# A nanobody at the surface of a RidA family protein

The starting design is a nanobody that sits against a mostly helical face of its target, a RidA family protein from Alphaproteobacteria. All structures and binding outcomes here are computed, and none has been measured.

Target: MADNGVKILDPDGAFKPTGTWSLGTRAGDFVFVAGMRGLDPKTNLLVEGVEARITQAFLNMQLIAKSEGATLQDAVRLVVYVTDMDLYRGVTNQVQEKLWDGGPFPPRTILEVAGLNQEDFFEVEGTFYAPQ

Starting nanobody: QVQLVESGGGLVQAGGSLRLSCVVSGSDFDDFIAGWYRQAPGKQRELVAAIPDDDKTAYVDSVKGRFTISKDNAKKTVYLQMNSLKPEDTADYFCNLEDLKELLSQVWGQGTQVTVSS

Numbering runs sequentially along each chain, with no antibody scheme. The binder's CDR3 lies along the helix beginning at target V50 and reaches target K98, while CDR2 covers target L87. The framework joins in, with binder Y37 hydrogen bonding to the backbone of target G49 and V50, and binder R45 forming a salt bridge with target E48. Each step alters the running best, initially this design.

## Step 1

The binder substitutions are K to Y at position 101 and L to R at position 103. In CDR3, the backbone of K101 hydrogen bonds to target K98, and L103 rests against target E51, T55, V95, K98 and L99. Would the altered binder be expected to hold on more firmly?

No, far less firmly, and no reliable pose emerges. A charged arginine probably suits the largely nonpolar site around L103 poorly, though the tyrosine may share the blame.

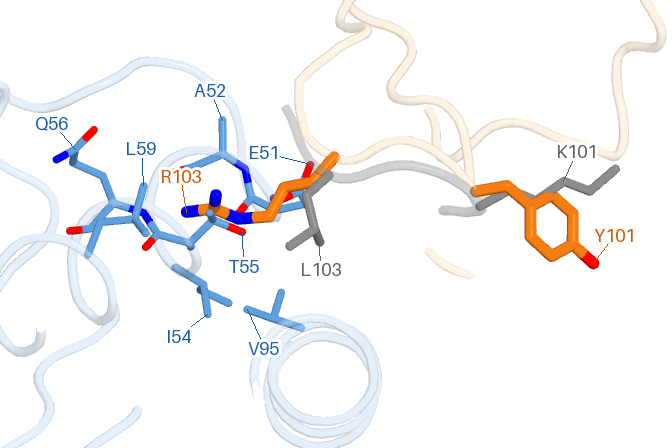
L to R at position 103 and K to Y at position 101, overlaid on the earlier pose near target E51, T55 and V95, with old side chains gray, new ones orange and target residues blue. Throughout, dashed lines are the polar contacts of just the one model drawn; the text follows the consensus of the predictions, so the two can differ.

## Step 2

Binder D31 in CDR1 has no lasting target contact, while L104 in CDR3 touches target A52 and T55 and hydrogen bonds to target E51 through its backbone. Do D to N at position 31 and L to F at position 104 make the predicted binding less effective?

No, it is about equally effective, and the starting design stays. N31 also lacks a steady partner. F104 keeps the leucine's contacts and reaches target L59, so the helix appears to have room for a ring.

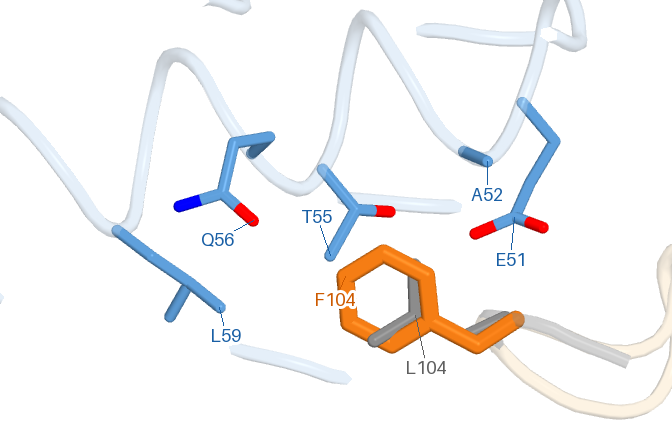
L to F at position 104, beside target A52, T55 and L59.

## Step 3

Binder I33 in CDR1 lies against target V50 and V91, and L104 against target A52 and T55. True or false: I to V at position 33 with L to Y at position 104 is predicted to favor binding.

False; the pair disfavors it. Y104 reaches target L59 and hydrogen bonds to target Q56, but V33 loses target V50 and only grazes V91. Binder L103 also loses target E51. The shorter valine may cost more nonpolar contact than the tyrosine repays.

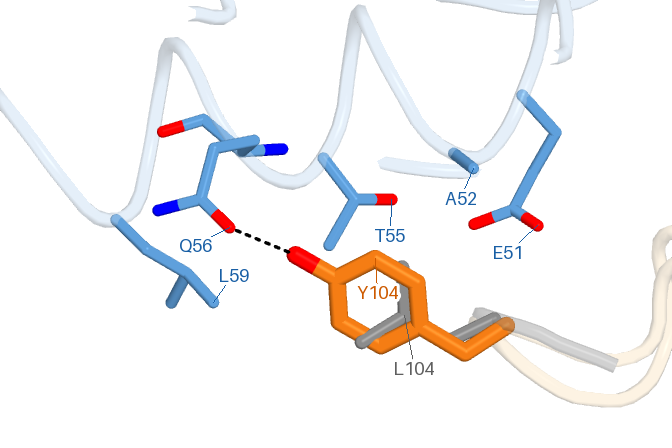
L to Y at position 104, beside target T55, Q56 and L59.

## Step 4

Binder A58 in CDR2 touches target L87. Binder E98 in CDR3 hydrogen bonds to the backbone of target V50, E51 and A52, despite the like charge of E51. Is the variant with A to P at position 58 and E to Q at position 98 a predicted improvement?

No, it is a large step backward, and the pose shifts. P58 still touches target L87, but Q98 keeps only the backbone bond to E51. The first turn of a helix exposes NH groups and a partial positive charge, which a carboxylate likely satisfies better than an amide. Proline may also distort CDR2.

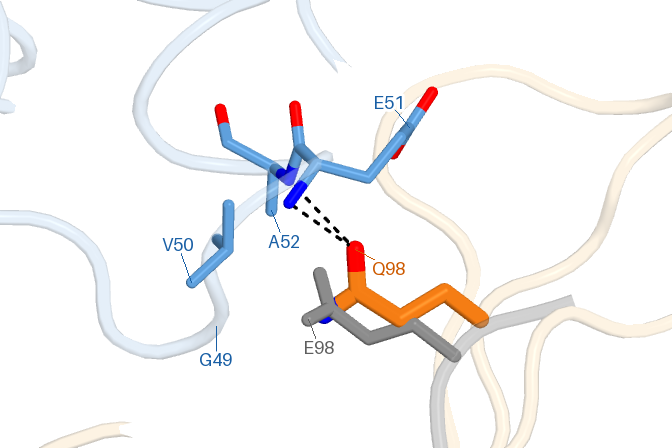
E to Q at position 98, beside target G49, V50, E51 and A52.

## Step 5

Next come L to V at position 103 and S to A at position 105. Binder L103 sits between target helices, touching T55, V95 and L99 among others, while binder S105 brushes target E51. Is the prediction a stronger binder, a weaker binder or no change?

A much weaker binder. V103 retains only target K98, and A105 has no steady contact. Since the serine touched so little, the likelier cause is that valine is too short to fill the leucine's site.

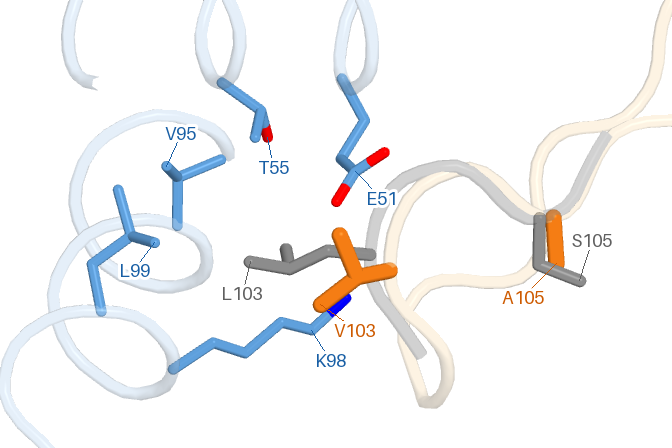
L to V at position 103 and S to A at position 105, near target E51, T55, V95, K98 and L99.

## Step 6

Binder E98 caps the helix at target V50 to A52, and the backbone of binder K101 bonds to target K98. With E to H at position 98 and K to Y at position 101, would the modelled grip be firmer?

No, it is far looser, with no dependable pose. Histidine lacks the carboxylate that probably secures the cap, although the tyrosine's share cannot be separated.

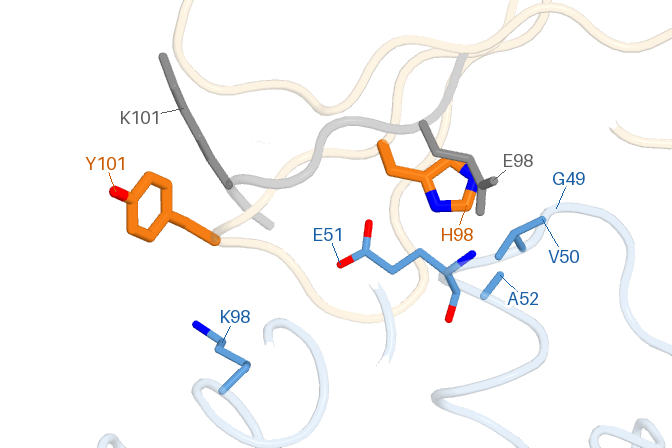
E to H at position 98 and K to Y at position 101, near target V50, E51, A52 and K98.

## Step 7

Binder A58 touches target L87, and binder L100 in CDR3 touches target Q94. Do A to V at position 58 and L to R at position 100 render the binder less effective in the prediction?

Yes, much less effective, and it cannot be placed with confidence. Branched valine may crowd target L87, or arginine may sit badly near target K98, but there are no contacts to decide between these ideas.

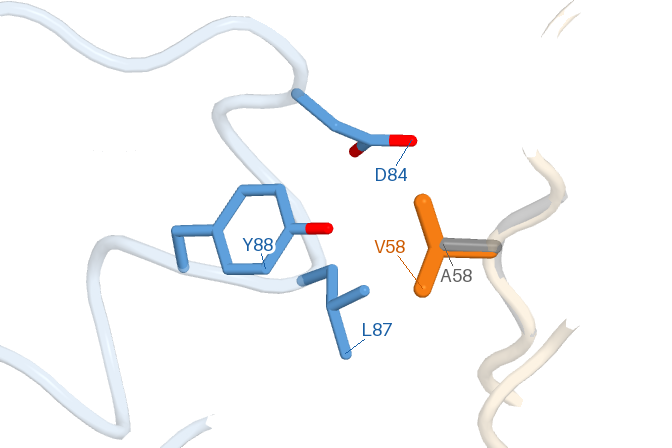
A to V at position 58, overlaid on the earlier pose near target D84, L87 and Y88.

## Step 8

Binder I33 covers target V50 and V91, and binder E98 bonds to the backbone of target V50 to A52. True or false: I to V at position 33 with E to D at position 98 is expected to favor binding.

False; it strongly disfavors binding and leaves the pose uncertain. Aspartate keeps the charge but may fall short of the helix backbone. Valine also shortens a side chain, so the effects may compound.

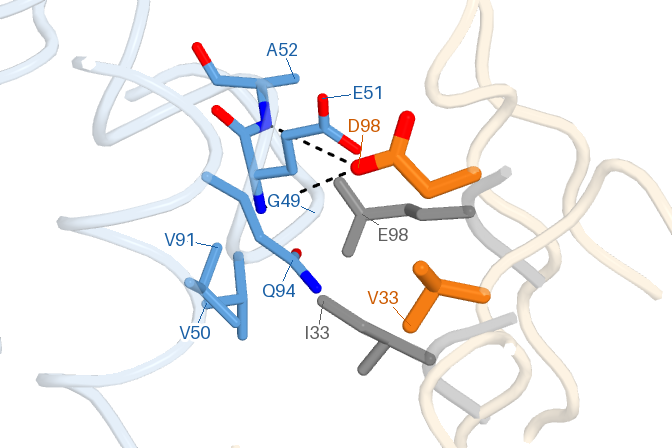
E to D at position 98 and I to V at position 33, near target V50, E51, A52 and V91.

## Step 9

This step makes K to Q at position 56, L to R at position 103 and S to D at position 105. Binder K56 in CDR2 touches target D86, L103 lies against target V95 and L99, and S105 grazes target E51. Does the prediction improve on the running best?

No, it falls far behind, without a credible pose. Arginine again puts charge in a nonpolar site, and D105 may repel target E51.

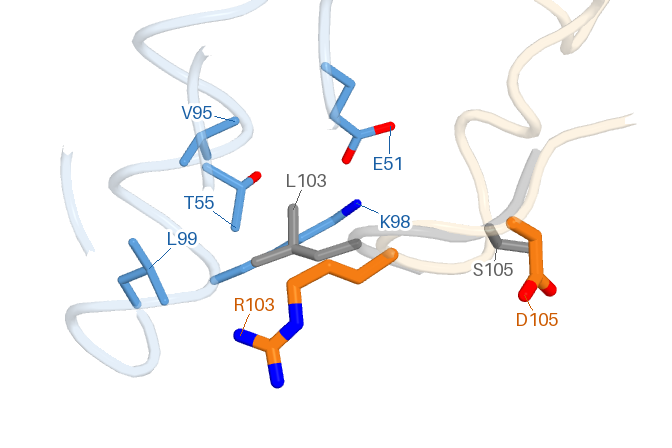
L to R at position 103 and S to D at position 105, near target E51, V95 and L99.

## Step 10

Binder A58 meets target L87, and binder L100 meets target Q94. Where do A to G at position 58 and L to A at position 100 fall: predicted stronger, weaker or unchanged?

Essentially unchanged, so neither is kept. Both smaller residues only skim their partners. Binder L47 trades target F121 for Y88, and binder K64 gains a salt bridge to target D84, so small rearrangements may offset the losses.

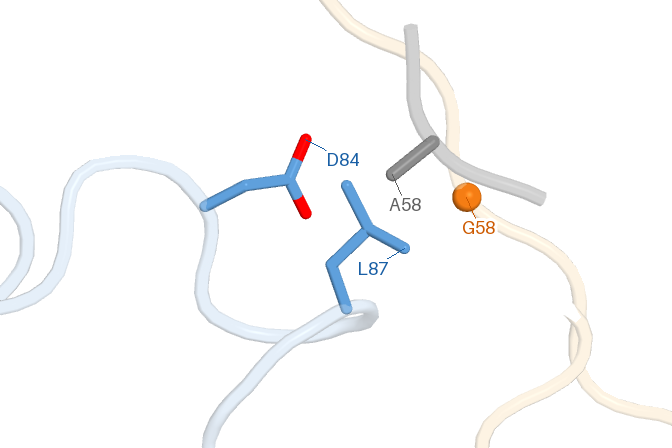
A to G at position 58, near target D84 and L87.

## Step 11

The substitutions are K to S at position 56, E to K at position 102 and L to F at position 104. Binder K56 touches target D86, E102 in CDR3 grazes target E51, and L104 rests on target A52 and T55. Would this binder be predicted to hold on more firmly?

Yes, more firmly, and all three carry forward in the new running best. S56 touches target D86 and L87, K102 brushes target E51 and K98, and F104 adds target L59. Binder A58 also gains target Y88. Removing a negative charge near target E51 may help, as may a closer CDR2 fit. F104 brought no net gain in step 2, so it cannot simply take the credit.

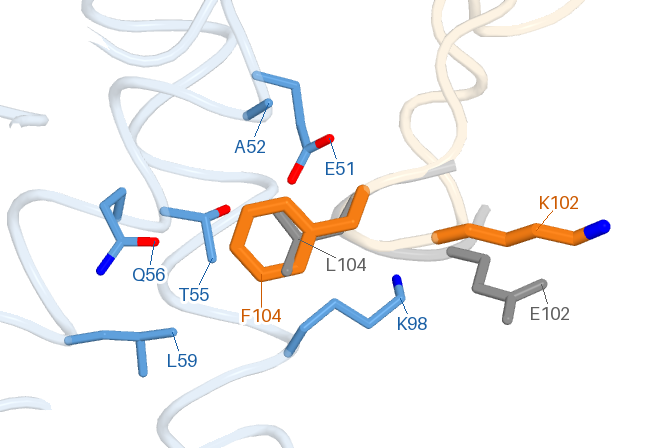
L to F at position 104 and E to K at position 102, near target E51, T55, L59 and K98.

## Step 12

Binder D31 has no steady contact, L100 now touches target E51, V91 and Q94, and the backbone of K101 bonds to target K98. Do D to K at position 31, L to Y at position 100 and K to Y at position 101 weaken the computed binding?

Yes, they weaken it. K31 finds no partner. Both tyrosines touch target Q94, and Y100 bonds to the backbone of target G90, but it gives up E51 and V91. Binder I33 trades target V50 and L87 for V91, suggesting that the rings disturb neighboring packing.

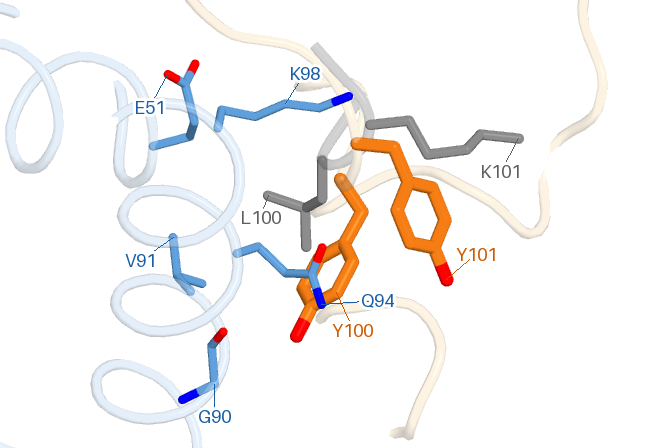
L to Y at position 100 and K to Y at position 101, near target G90, Q94 and K98.

## Step 13

Binder T57 in CDR2 skims target D84 and L87, and binder Q106 in CDR3 hydrogen bonds to the backbone of target E48. True or false: T to Y at position 57 with Q to R at position 106 would favor binding in the model.

False; it heavily disfavors binding, and no trustworthy pose remains. Arginine might seem suited to the acidic target E48, but the existing bond is to the backbone and may need glutamine's geometry. The bulky tyrosine could equally be responsible.

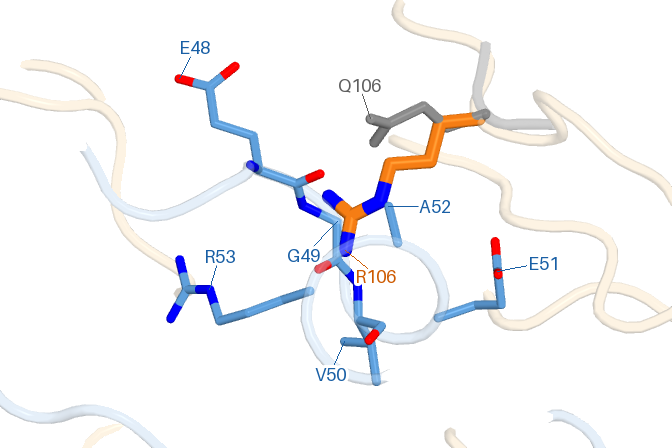
Q to R at position 106, overlaid on the earlier pose near target E48, G49 and R53.

## Step 14

Binder P52 in CDR2 presses on target L87, and the backbone of binder K101 bonds to target K98. Is the variant with P to S at position 52 and K to S at position 101 a predicted improvement?

Yes, an improvement, and both serines enter the running best. S52 only brushes target L87 and S101 only brushes target K98, while binder A50 regains a contact with L87 lost in step 11. These contacts hardly explain the gain. Removing a positive charge near target K98 or relaxing CDR2 might contribute.

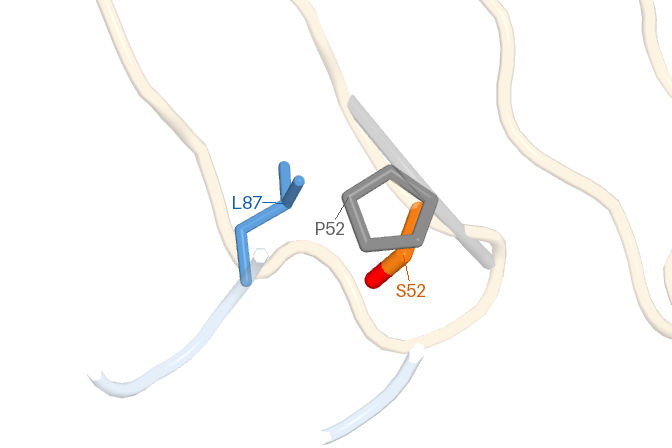
P to S at position 52, beside target L87.

## Step 15

CDR2 receives S to F at position 56, T to L at position 57 and A to N at position 58. All three old residues lie by target L87, T57 only lightly, and A58 also touches target D84 and Y88. Is the expected result stronger, weaker or unchanged binding?

Far weaker binding, with no settled pose. Together the larger side chains probably overfill the space around target L87.

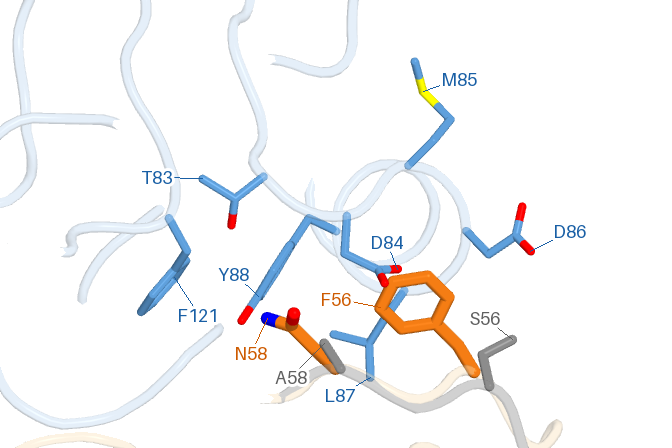
S to F at position 56 and A to N at position 58, overlaid on the earlier pose near target D84, L87 and Y88.

## Step 16

Binder I33 now contacts target V50, L87 and V91, binder I51 grazes target L87, and L103 contacts target T55, V95, K98 and L99. Would I to D at position 33, I to F at position 51 and L to E at position 103 give a firmer predicted hold?

No, a far weaker one, and the pose is unresolved. Burying carboxylates against nonpolar patches is likely costly, even with target K98 nearby. The phenylalanine's role is unclear.

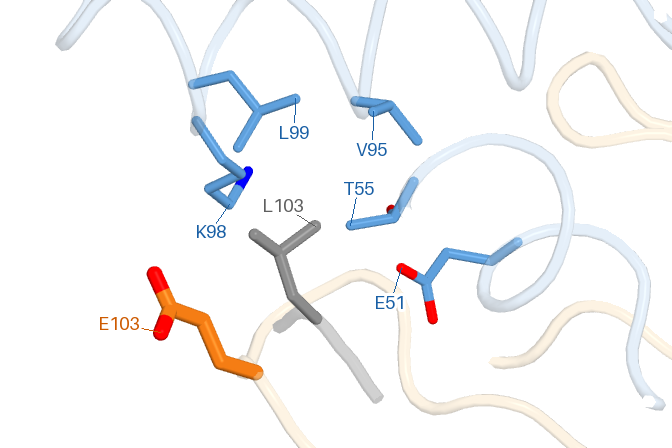
L to E at position 103, overlaid on the earlier pose near target T55, V95, K98 and L99.

## Step 17

Binder E98 caps the helix at target V50 to A52. Binder F104 touches target A52, T55 and L59, with a backbone bond to target E51. Do E to Y at position 98 and F to L at position 104 make the modelled binder less effective?

Yes, far less effective. Y98 hydrogen bonds to target T55 but loses the cap, and binder I33 leaves target V50 and L87. L104 still lies along the helix, though without its backbone bond. Leucine served there in the starting design, so the tyrosine is the likelier cause.

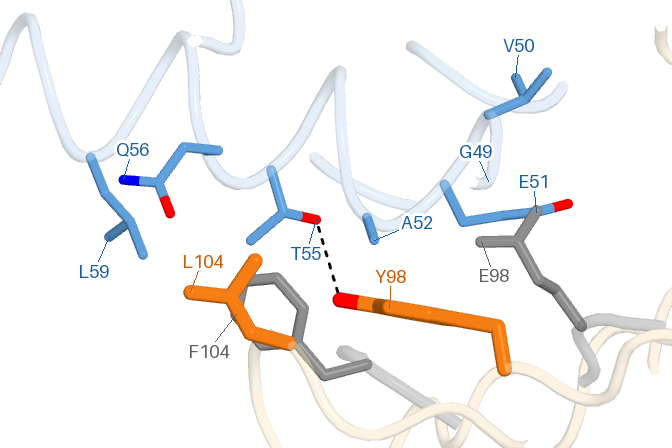
E to Y at position 98 and F to L at position 104, near target V50, E51, T55 and L59.

## What this target wants from a binder

The best design overall comes from step 14, with a confidently modelled interface and predicted binding far better than the start. It carries P to S at position 52, K to S at positions 56 and 101, E to K at position 102 and L to F at position 104.

Final nanobody: QVQLVESGGGLVQAGGSLRLSCVVSGSDFDDFIAGWYRQAPGKQRELVAAISDDDSTAYVDSVKGRFTISKDNAKKTVYLQMNSLKPEDTADYFCNLEDLSKLFSQVWGQGTQVTVSS

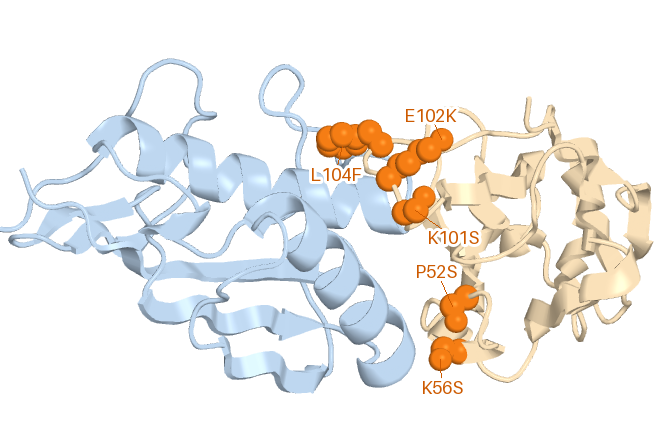
The whole final complex, with the target pale blue, the binder pale orange and side chains that differ from the start as orange spheres.

Every step combines substitutions, so these preferences are inferences. The predictions favor glutamate at binder position 98 to cap the helix at target V50 to A52, leucine at 103 against target T55, V95 and L99, and isoleucine at 33 across target V50, L87 and V91. Phenylalanine fits at 104, reaching target L59. Binder Y37, R45 and Q106 maintain polar contacts around target E48 to V50.

The predictions also favor small residues at binder positions 52, 56 and 58 around target L87, and serine at 101 near target K98. They argue against replacing binder E98, shortening or charging I33 and L103, or adding bulk to CDR2 and positions 100 and 101.